# Replacements in a minibinder against a cyclophilin-like protein

The target is a cyclophilin-like domain-containing protein from Eubacteriales.

Target sequence: MTAKDNTAEDNAAEDDTVEEENMDGKMIVEVGGSRFTATLESNGAVDALVEMMEENPVTIQMSDYSGFEKVGSLGTNLPTSNRQTTTQAGDIVLYQGNQIVMFYGSNSWSYTRLGRIDDLTGWETALGDGDVTVTFSVDE

Starting binder: QEEEVEELLEEMYEQVAGNPKKAREFKRLMEIRYELKKLEKKVTDKEAKEYVQMLIYIVDRLLNELVQ

This is the structural model for those sequences.
């Protein structure tokens, strides 16, 4: 009976750095002919949204009734982790599992956070004053 | 879930019930909300239903502002 234990080649260590663009935990938001990146939150709503975006970009028709936010239906329900939240420009949140809300001002309400726009340069201008079509994606 | 929202709305009403002007405004917003919920159930067009859902969000936000 021989015991052999050897594993030959083990690990060459690996891993080196690869040049990543920005990508763990980010989402791309396209609106008004402009492209923004957002840092995603860690929660079950984001996990589900990322799965959707991995299949296809998500496009939402959004409206503006309040002058500080754009709101649109996702068309499906995501799990929620609602908390009382005071938002700021660049915040992206989920209301009641099915409404995506993107802020260029502030509101205090119970939301689930989805993410936050990284660089607000041009954000309010890209959103404009009225209805917008926004595309959310995770690649490219 | 709608039942959880209804419970929240009852708690919010209690916050304004002692102020007659706010209580009246709350009641009017609740009447609008009730009609939007009825419309939501009747609408079959996906885009139209999504607009109704967005309007319900706006009414809910106005109710929240009223109790602040």
């Amino acid at each position: 009976m021989t015991a052999k234990d050897n594993t030959a080649e083990d690990n060459a260590a690996e891993d080196d750095t690869v040049e990543e663009e920005n990508m763990d935990g980010k989402m791309i938001v396209e609106v008004g002919g402009s492209r923004f990146t957002a840092t995603l939150e860690s929660n079950g709503a984001v996990d589900a949204l990322v799965e959707m975006m991995e299949e296809n970009p998500v496009t939402i028709q959004m409206s503006d009734y309040s002058g500080f936010e754009k709101v649109g239906s996702l068309g499906t329900n995501l799990p929620t982790s609602n908390r009382q939240t005071t938002t700021q420009a660049g915040d992206i949140v989920l209301y009641q599992g099915n409404q995506i809300v993107m802020f260029y001002g502030s509101n205090s309400w119970s939301y689930t956070r989805l993410g936050r726009i990284d660089d607000l340069t041009g954000w309010e201008t890209a959103l404009g004053d009225g209805d917008v079509t926004v595309t959310f994606s995770v690649d490219e | 879930q709608e039942e959880e929202v209804e419970e929240l709305l009852e708690e919010m009403y209690e916050q304004v019930a002692g102020n007659p002007k706010k209580a009246r405004e709350f009641k009017r917003l609740m009447e609008i909300r009730y009609e939007l919920k009825k419309l939501e159930k009747k609408v079959t067009d996906k885009e139209a239903k999504e607009y109704v859902q967005m309007l319900i969000y706006i009414v809910d936000r106005l109710l929240n502002e009223l109790v602040q």

All structures and outcomes here come from computation, and none has been measured.

## Step 1: L8M + Y57L

Binder L8, in helix 1, rests against target W109. Y57, in helix 3, hydrogen-bonds to target E69 and Y111 and lies against V71, Y95 and V101.

The pair is predicted to bind better and becomes the running best. M8 reaches target Q84, W109 and S110, while L57 keeps V71 and Y95. The binder shifts, bringing its D60 against target W109 and moving its R61 hydrogen bond from target S66 to Y111. Flexible methionine and compact leucine may let the helices settle more comfortably, though their effects cannot be separated.

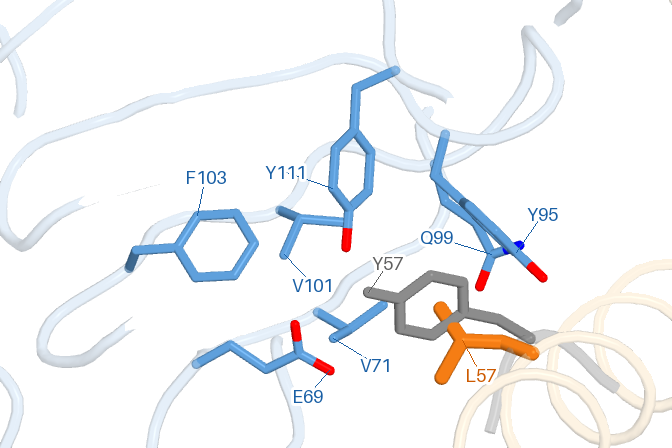
Y57L, with the old side chain gray and the new one orange, among blue target residues including E69, V71 and Y95. Dashes in these pictures mark polar contacts in a single prediction; the description keeps to bonds found in a majority of the models.

## Step 2: E4N + R61E

E4, in helix 1, grazes the target around N82 and S110. R61, in helix 3, forms a salt bridge with target E69 and a hydrogen bond with Y111.

This variant comes out behind in the prediction. N4 remains peripheral, and E61 hydrogen-bonds to target S66 but brings negative charge close to E69. Repulsion is the likely cost.

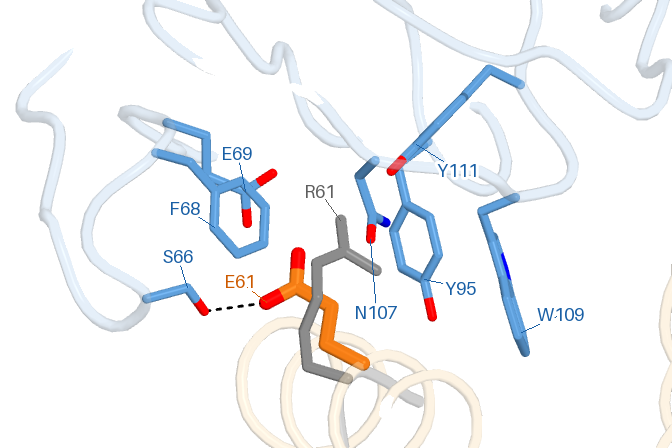
R61E beside target S66, E69 and Y111.

## Step 3: K46L + D60W

In helix 3, K46 touches target G75, while D60 hydrogen-bonds to target Y95 and leans on W109.

The replacements are predicted to be severely damaging, and the binder cannot be placed reliably. Tryptophan may be too bulky here, and it lacks aspartate's hydrogen-bond acceptors.

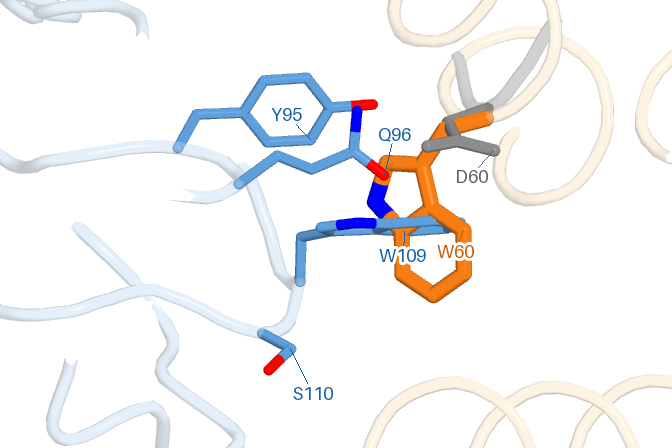
D60W, overlaid on the earlier design's pose, near target Y95 and W109.

## Step 4: Q1M + R61H

Q1, at the binder's N-terminus, brushes target T80 and N82. R61 bonds to target E69 and Y111.

Together the changes are predicted to weaken binding greatly. No dependable arrangement emerges, so contacts cannot show which is responsible.

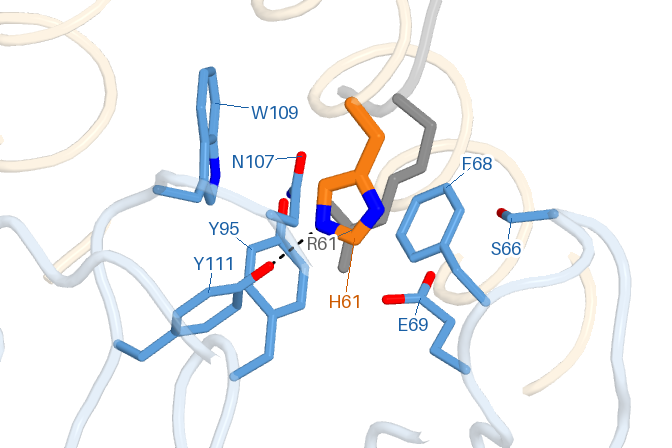
R61H with target S66, F68 and E69.

## Step 5: I56M + R61K

I56, in helix 3, only skims target Y95 and Q96, while R61 pairs with target E69.

The variant is predicted to bind worse, and its position is uncertain. Lysine keeps the positive charge, so shape and hydrogen-bond geometry may matter at 61, although I56M could also contribute.

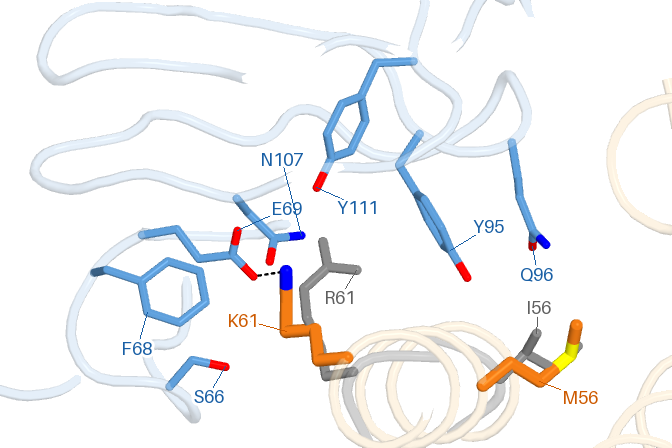
R61K and I56M near target E69, Y95 and Q96.

## Step 6: K46R + L57K

K46 meets target G75, and L57 sits on target V71 and Y95.

The prediction puts this design far behind, without a clear binding mode. K46R is conservative, so the likelier cause is a charge pushed into the nonpolar contact at 57.

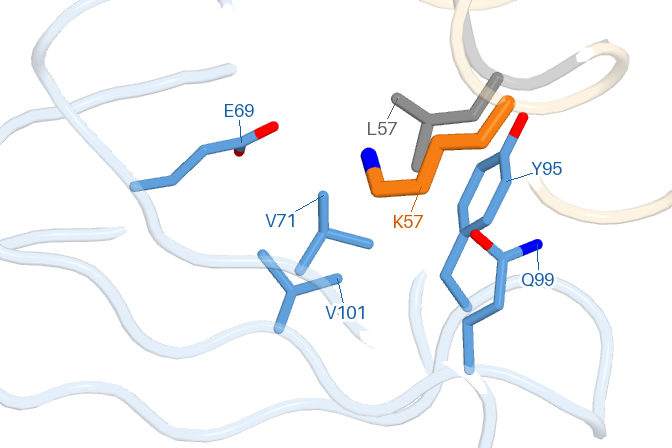
L57K facing target V71 and Y95.

## Step 7: Q53E + D60W

Q53, in helix 3, lies against target N98, and D60 engages target Y95 and W109.

This pair is predicted to bind much worse and yields no trustworthy placement. A second large loss involving D60W casts suspicion on the tryptophan, though it is not tested alone.

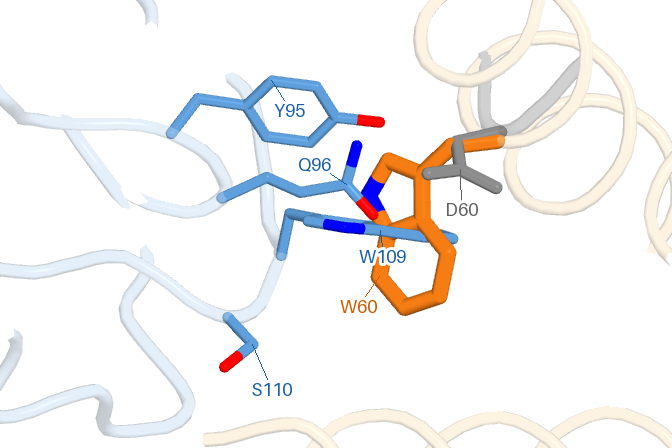
D60W, superimposed on the earlier design's pose, beside target Y95, Q96 and W109.

## Step 8: V5D + I58T

V5, in helix 1, scarcely reaches target S110. I58, in helix 3, contacts target Y65.

The combination is predicted to be advantageous and becomes the running best. D5 hydrogen-bonds to target N82 and S110, and binder Q1 gains a bond to the N82 backbone. T58 makes no lasting contact, and binder E50 loses its hydrogen bond to target S73. The new polar anchoring near the N-terminus probably outweighs the losses along helix 3.

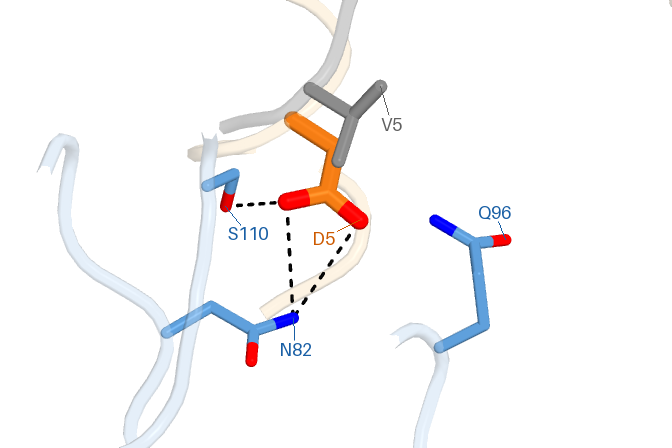
V5D with target N82, Q96 and S110.

## Step 9: K37P + E50A

K37, in helix 2, hydrogen-bonds to target Q96. E50, in helix 3, rests on target S73.

The pair is predicted to be tolerated, with no clear gain, so the running best stands. P37 leaves the interface and A50 hardly meets S73, while binder Q1 and E4 form new hydrogen bonds to target N82. These may compensate, or the lost contacts may matter little.

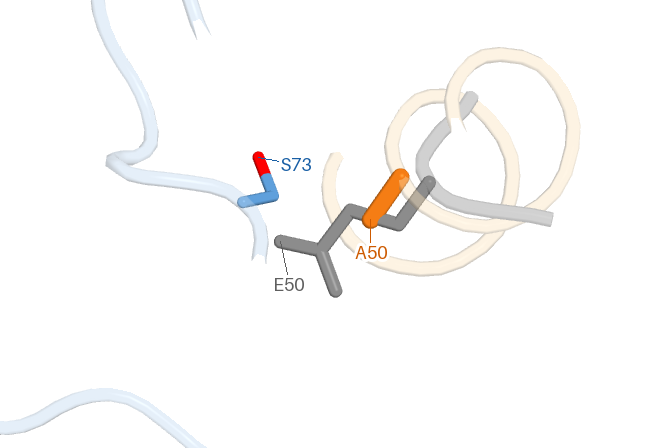
E50A next to target S73.

## Step 10: Q53N + R61T

Q53 now only grazes target S73, N98 and Q99. R61 still bonds to target E69 and Y111.

These replacements are predicted to weaken binding sharply. N53 stays marginal, and T61 merely brushes target Y65 and S66. Threonine is probably too short to reach E69.

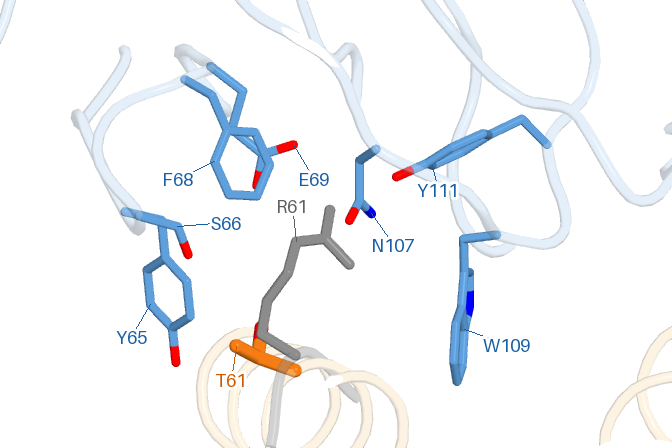
R61T near target Y65, S66 and E69.

## Step 11: M12L + N64I

M12, in helix 1, and N64, in helix 3, both lie against target W109. N64 also hydrogen-bonds to target N107 and the S108 backbone.

The design comes out far behind in the prediction, its placement unresolved. Isoleucine's side chain cannot form those hydrogen bonds, a plausible cause, and branched leucine may also fit W109 less well.

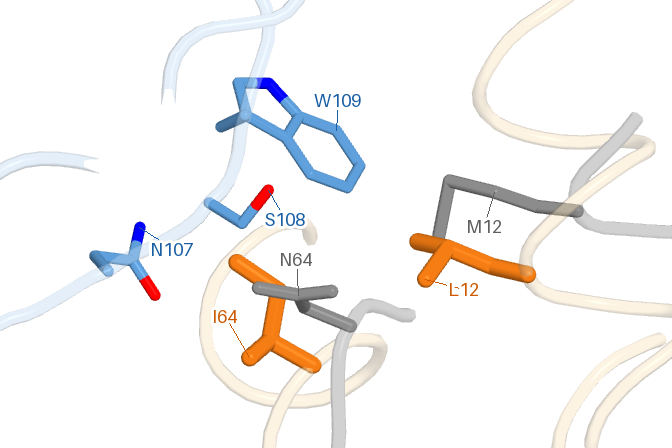
N64I and M12L around target N107, S108 and W109.

## Step 12: D5T + R33L

D5 bonds to target N82 and S110, while R33, in helix 2, lightly touches target Q96.

Much worse binding is predicted, with no reliable model of the complex. Threonine may fail to reproduce the carboxylate's hydrogen bonds, though R33L could share the blame.

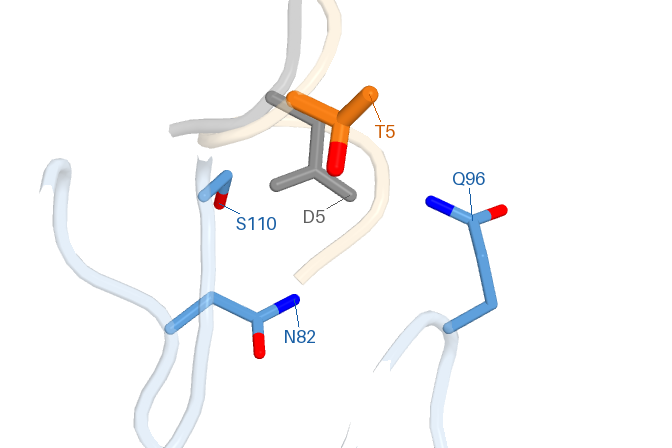
D5T, overlaid on the earlier design's pose, near target N82 and S110.

## Step 13: L9I + L57G

L9, in helix 1, contacts target W109. L57 nestles among target Y65, V71 and Y95.

The pair is predicted to be highly damaging and leaves the binding mode undefined. Glycine removes the side chain and favors helices poorly, so both packing and helix stability may suffer.

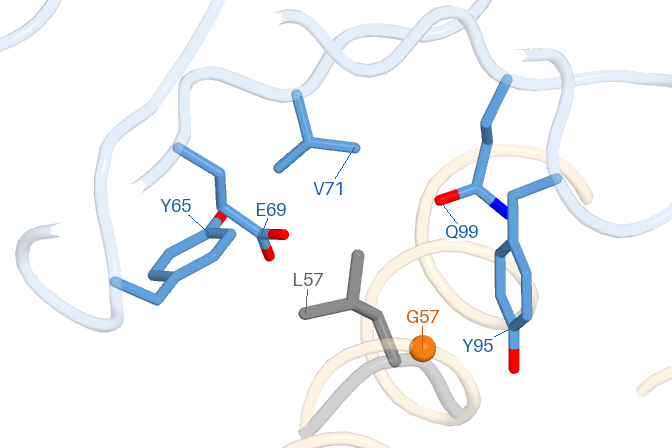
L57G opposite target Y65, V71 and Y95.

## Step 14: M8Q + L57N

M8 covers target Q84, W109 and S110, and L57 occupies the target patch around V71.

This variant is predicted to bind far worse, and its contacts cannot be assigned with confidence. Both replacements put polar amides where hydrophobic side chains were packed, which probably makes burial costly.

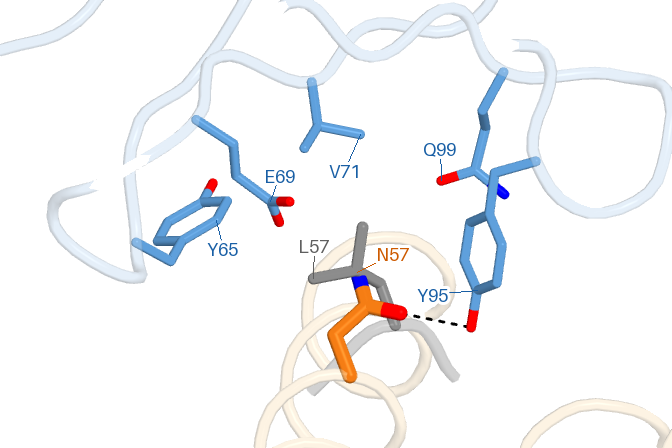
L57N with target Y65, V71 and Y95.

## Step 15: E10K + R61H

E10, in helix 1, has no persistent contact with the target. R61 holds target E69 and Y111.

The replacements are predicted to strengthen binding, and both enter the running best. K10 stays out of the interface, while H61 hydrogen-bonds to target S66 and E69 and lies against F68. New hydrogen bonds also join the binder's L57 backbone to target Y95, and its D60 to target W109.

Histidine's compact ring may suit this site by combining polar bonds with aromatic packing. Yet R61H was also part of the large loss in step 4. The partner replacement differs, and D5 and T58 are now present, so either could explain the contrast.

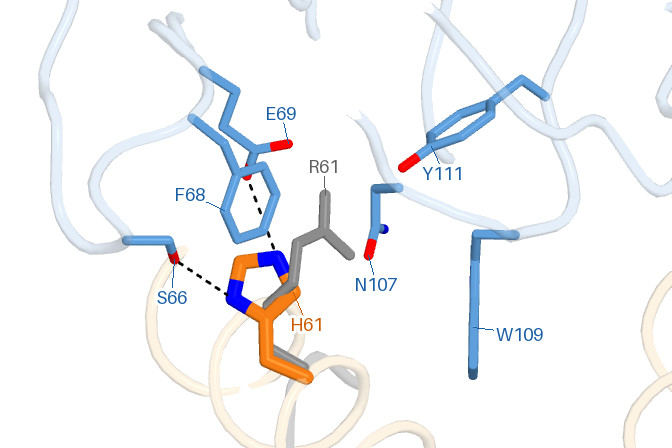
R61H beside target S66, F68 and E69.

## Step 16: E7K + L66V

Neither E7, in helix 1, nor L66, in helix 3, consistently touches the target.

The variant falls far behind in the prediction and has no dependable placement. Interface contacts do not explain this, but the binder's own fold or charge balance may be affected.

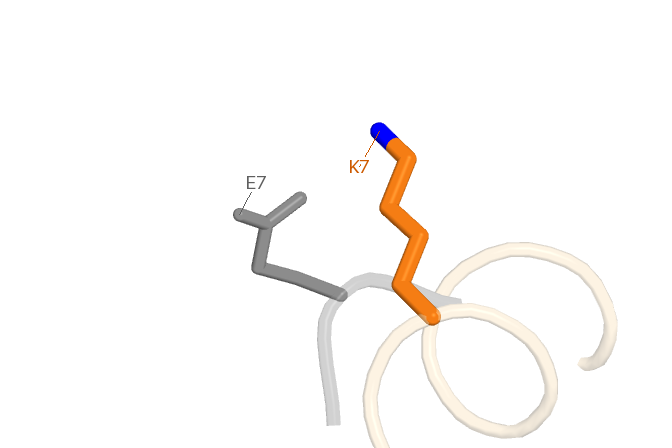
E7K, with no target residue near enough to draw.

## Step 17: E2D + Y34E

E2, in helix 1, and Y34, in helix 2, both lack stable target contacts.

The design comes out about level in the prediction, and the running best is retained. D2 and E34 also stay clear of the target, which probably explains the indifference.

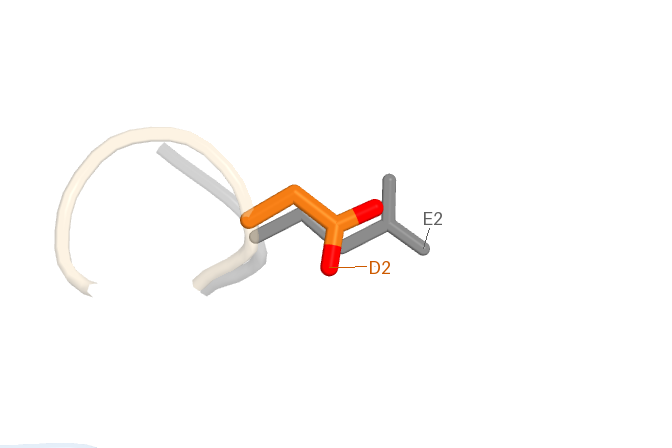
E2D, with no target residue within drawing range.

## The final design: V5D + L8M + E10K + Y57L + I58T + R61H

The overall best comes from step 15. It is predicted to bind far better than the starting binder, and its interface is modelled with confidence.

Final sequence: QEEEDEEMLKEMYEQVAGNPKKAREFKRLMEIRYELKKLEKKVTDKEAKEYVQMLILTVDHLLNELVQ

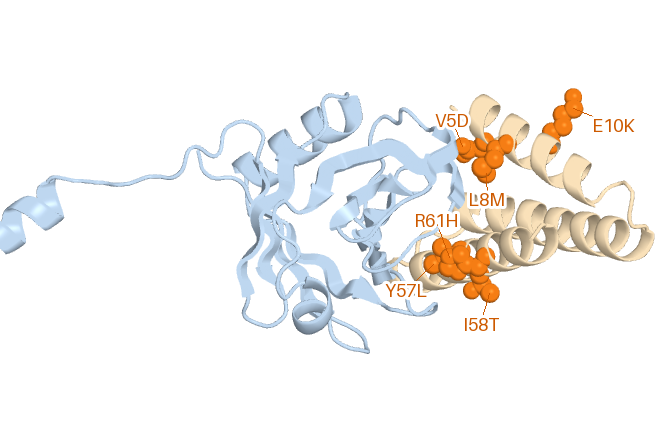
The final complex, with the target pale blue, the binder pale orange and side chains that differ from the start as orange spheres.

## What this target wants from a binder

The predictions favor surrounding target W109 with hydrophobic side chains, here binder M8, L9, M12 and L63. They also favor a medium-sized nonpolar residue at binder position 57, against target Y65, V71 and Y95.

Around this packing, the favored binder residues are polar: D5 for target N82 and S110, D60 for Y95 and W109, and N64 for N107 and the S108 backbone. Binder position 61 appears to need a side chain that bonds to target E69, either arginine or, in the final context, histidine. Binder positions 2, 34, 37 and 50 seem more permissive.

The predictions disfavor lysine, asparagine or glycine at 57, tryptophan at 60, glutamate, threonine or lysine at 61, and isoleucine at 64. Even positions outside the interface are not automatically safe to change. Because every replacement came with a partner, each preference remains an inference.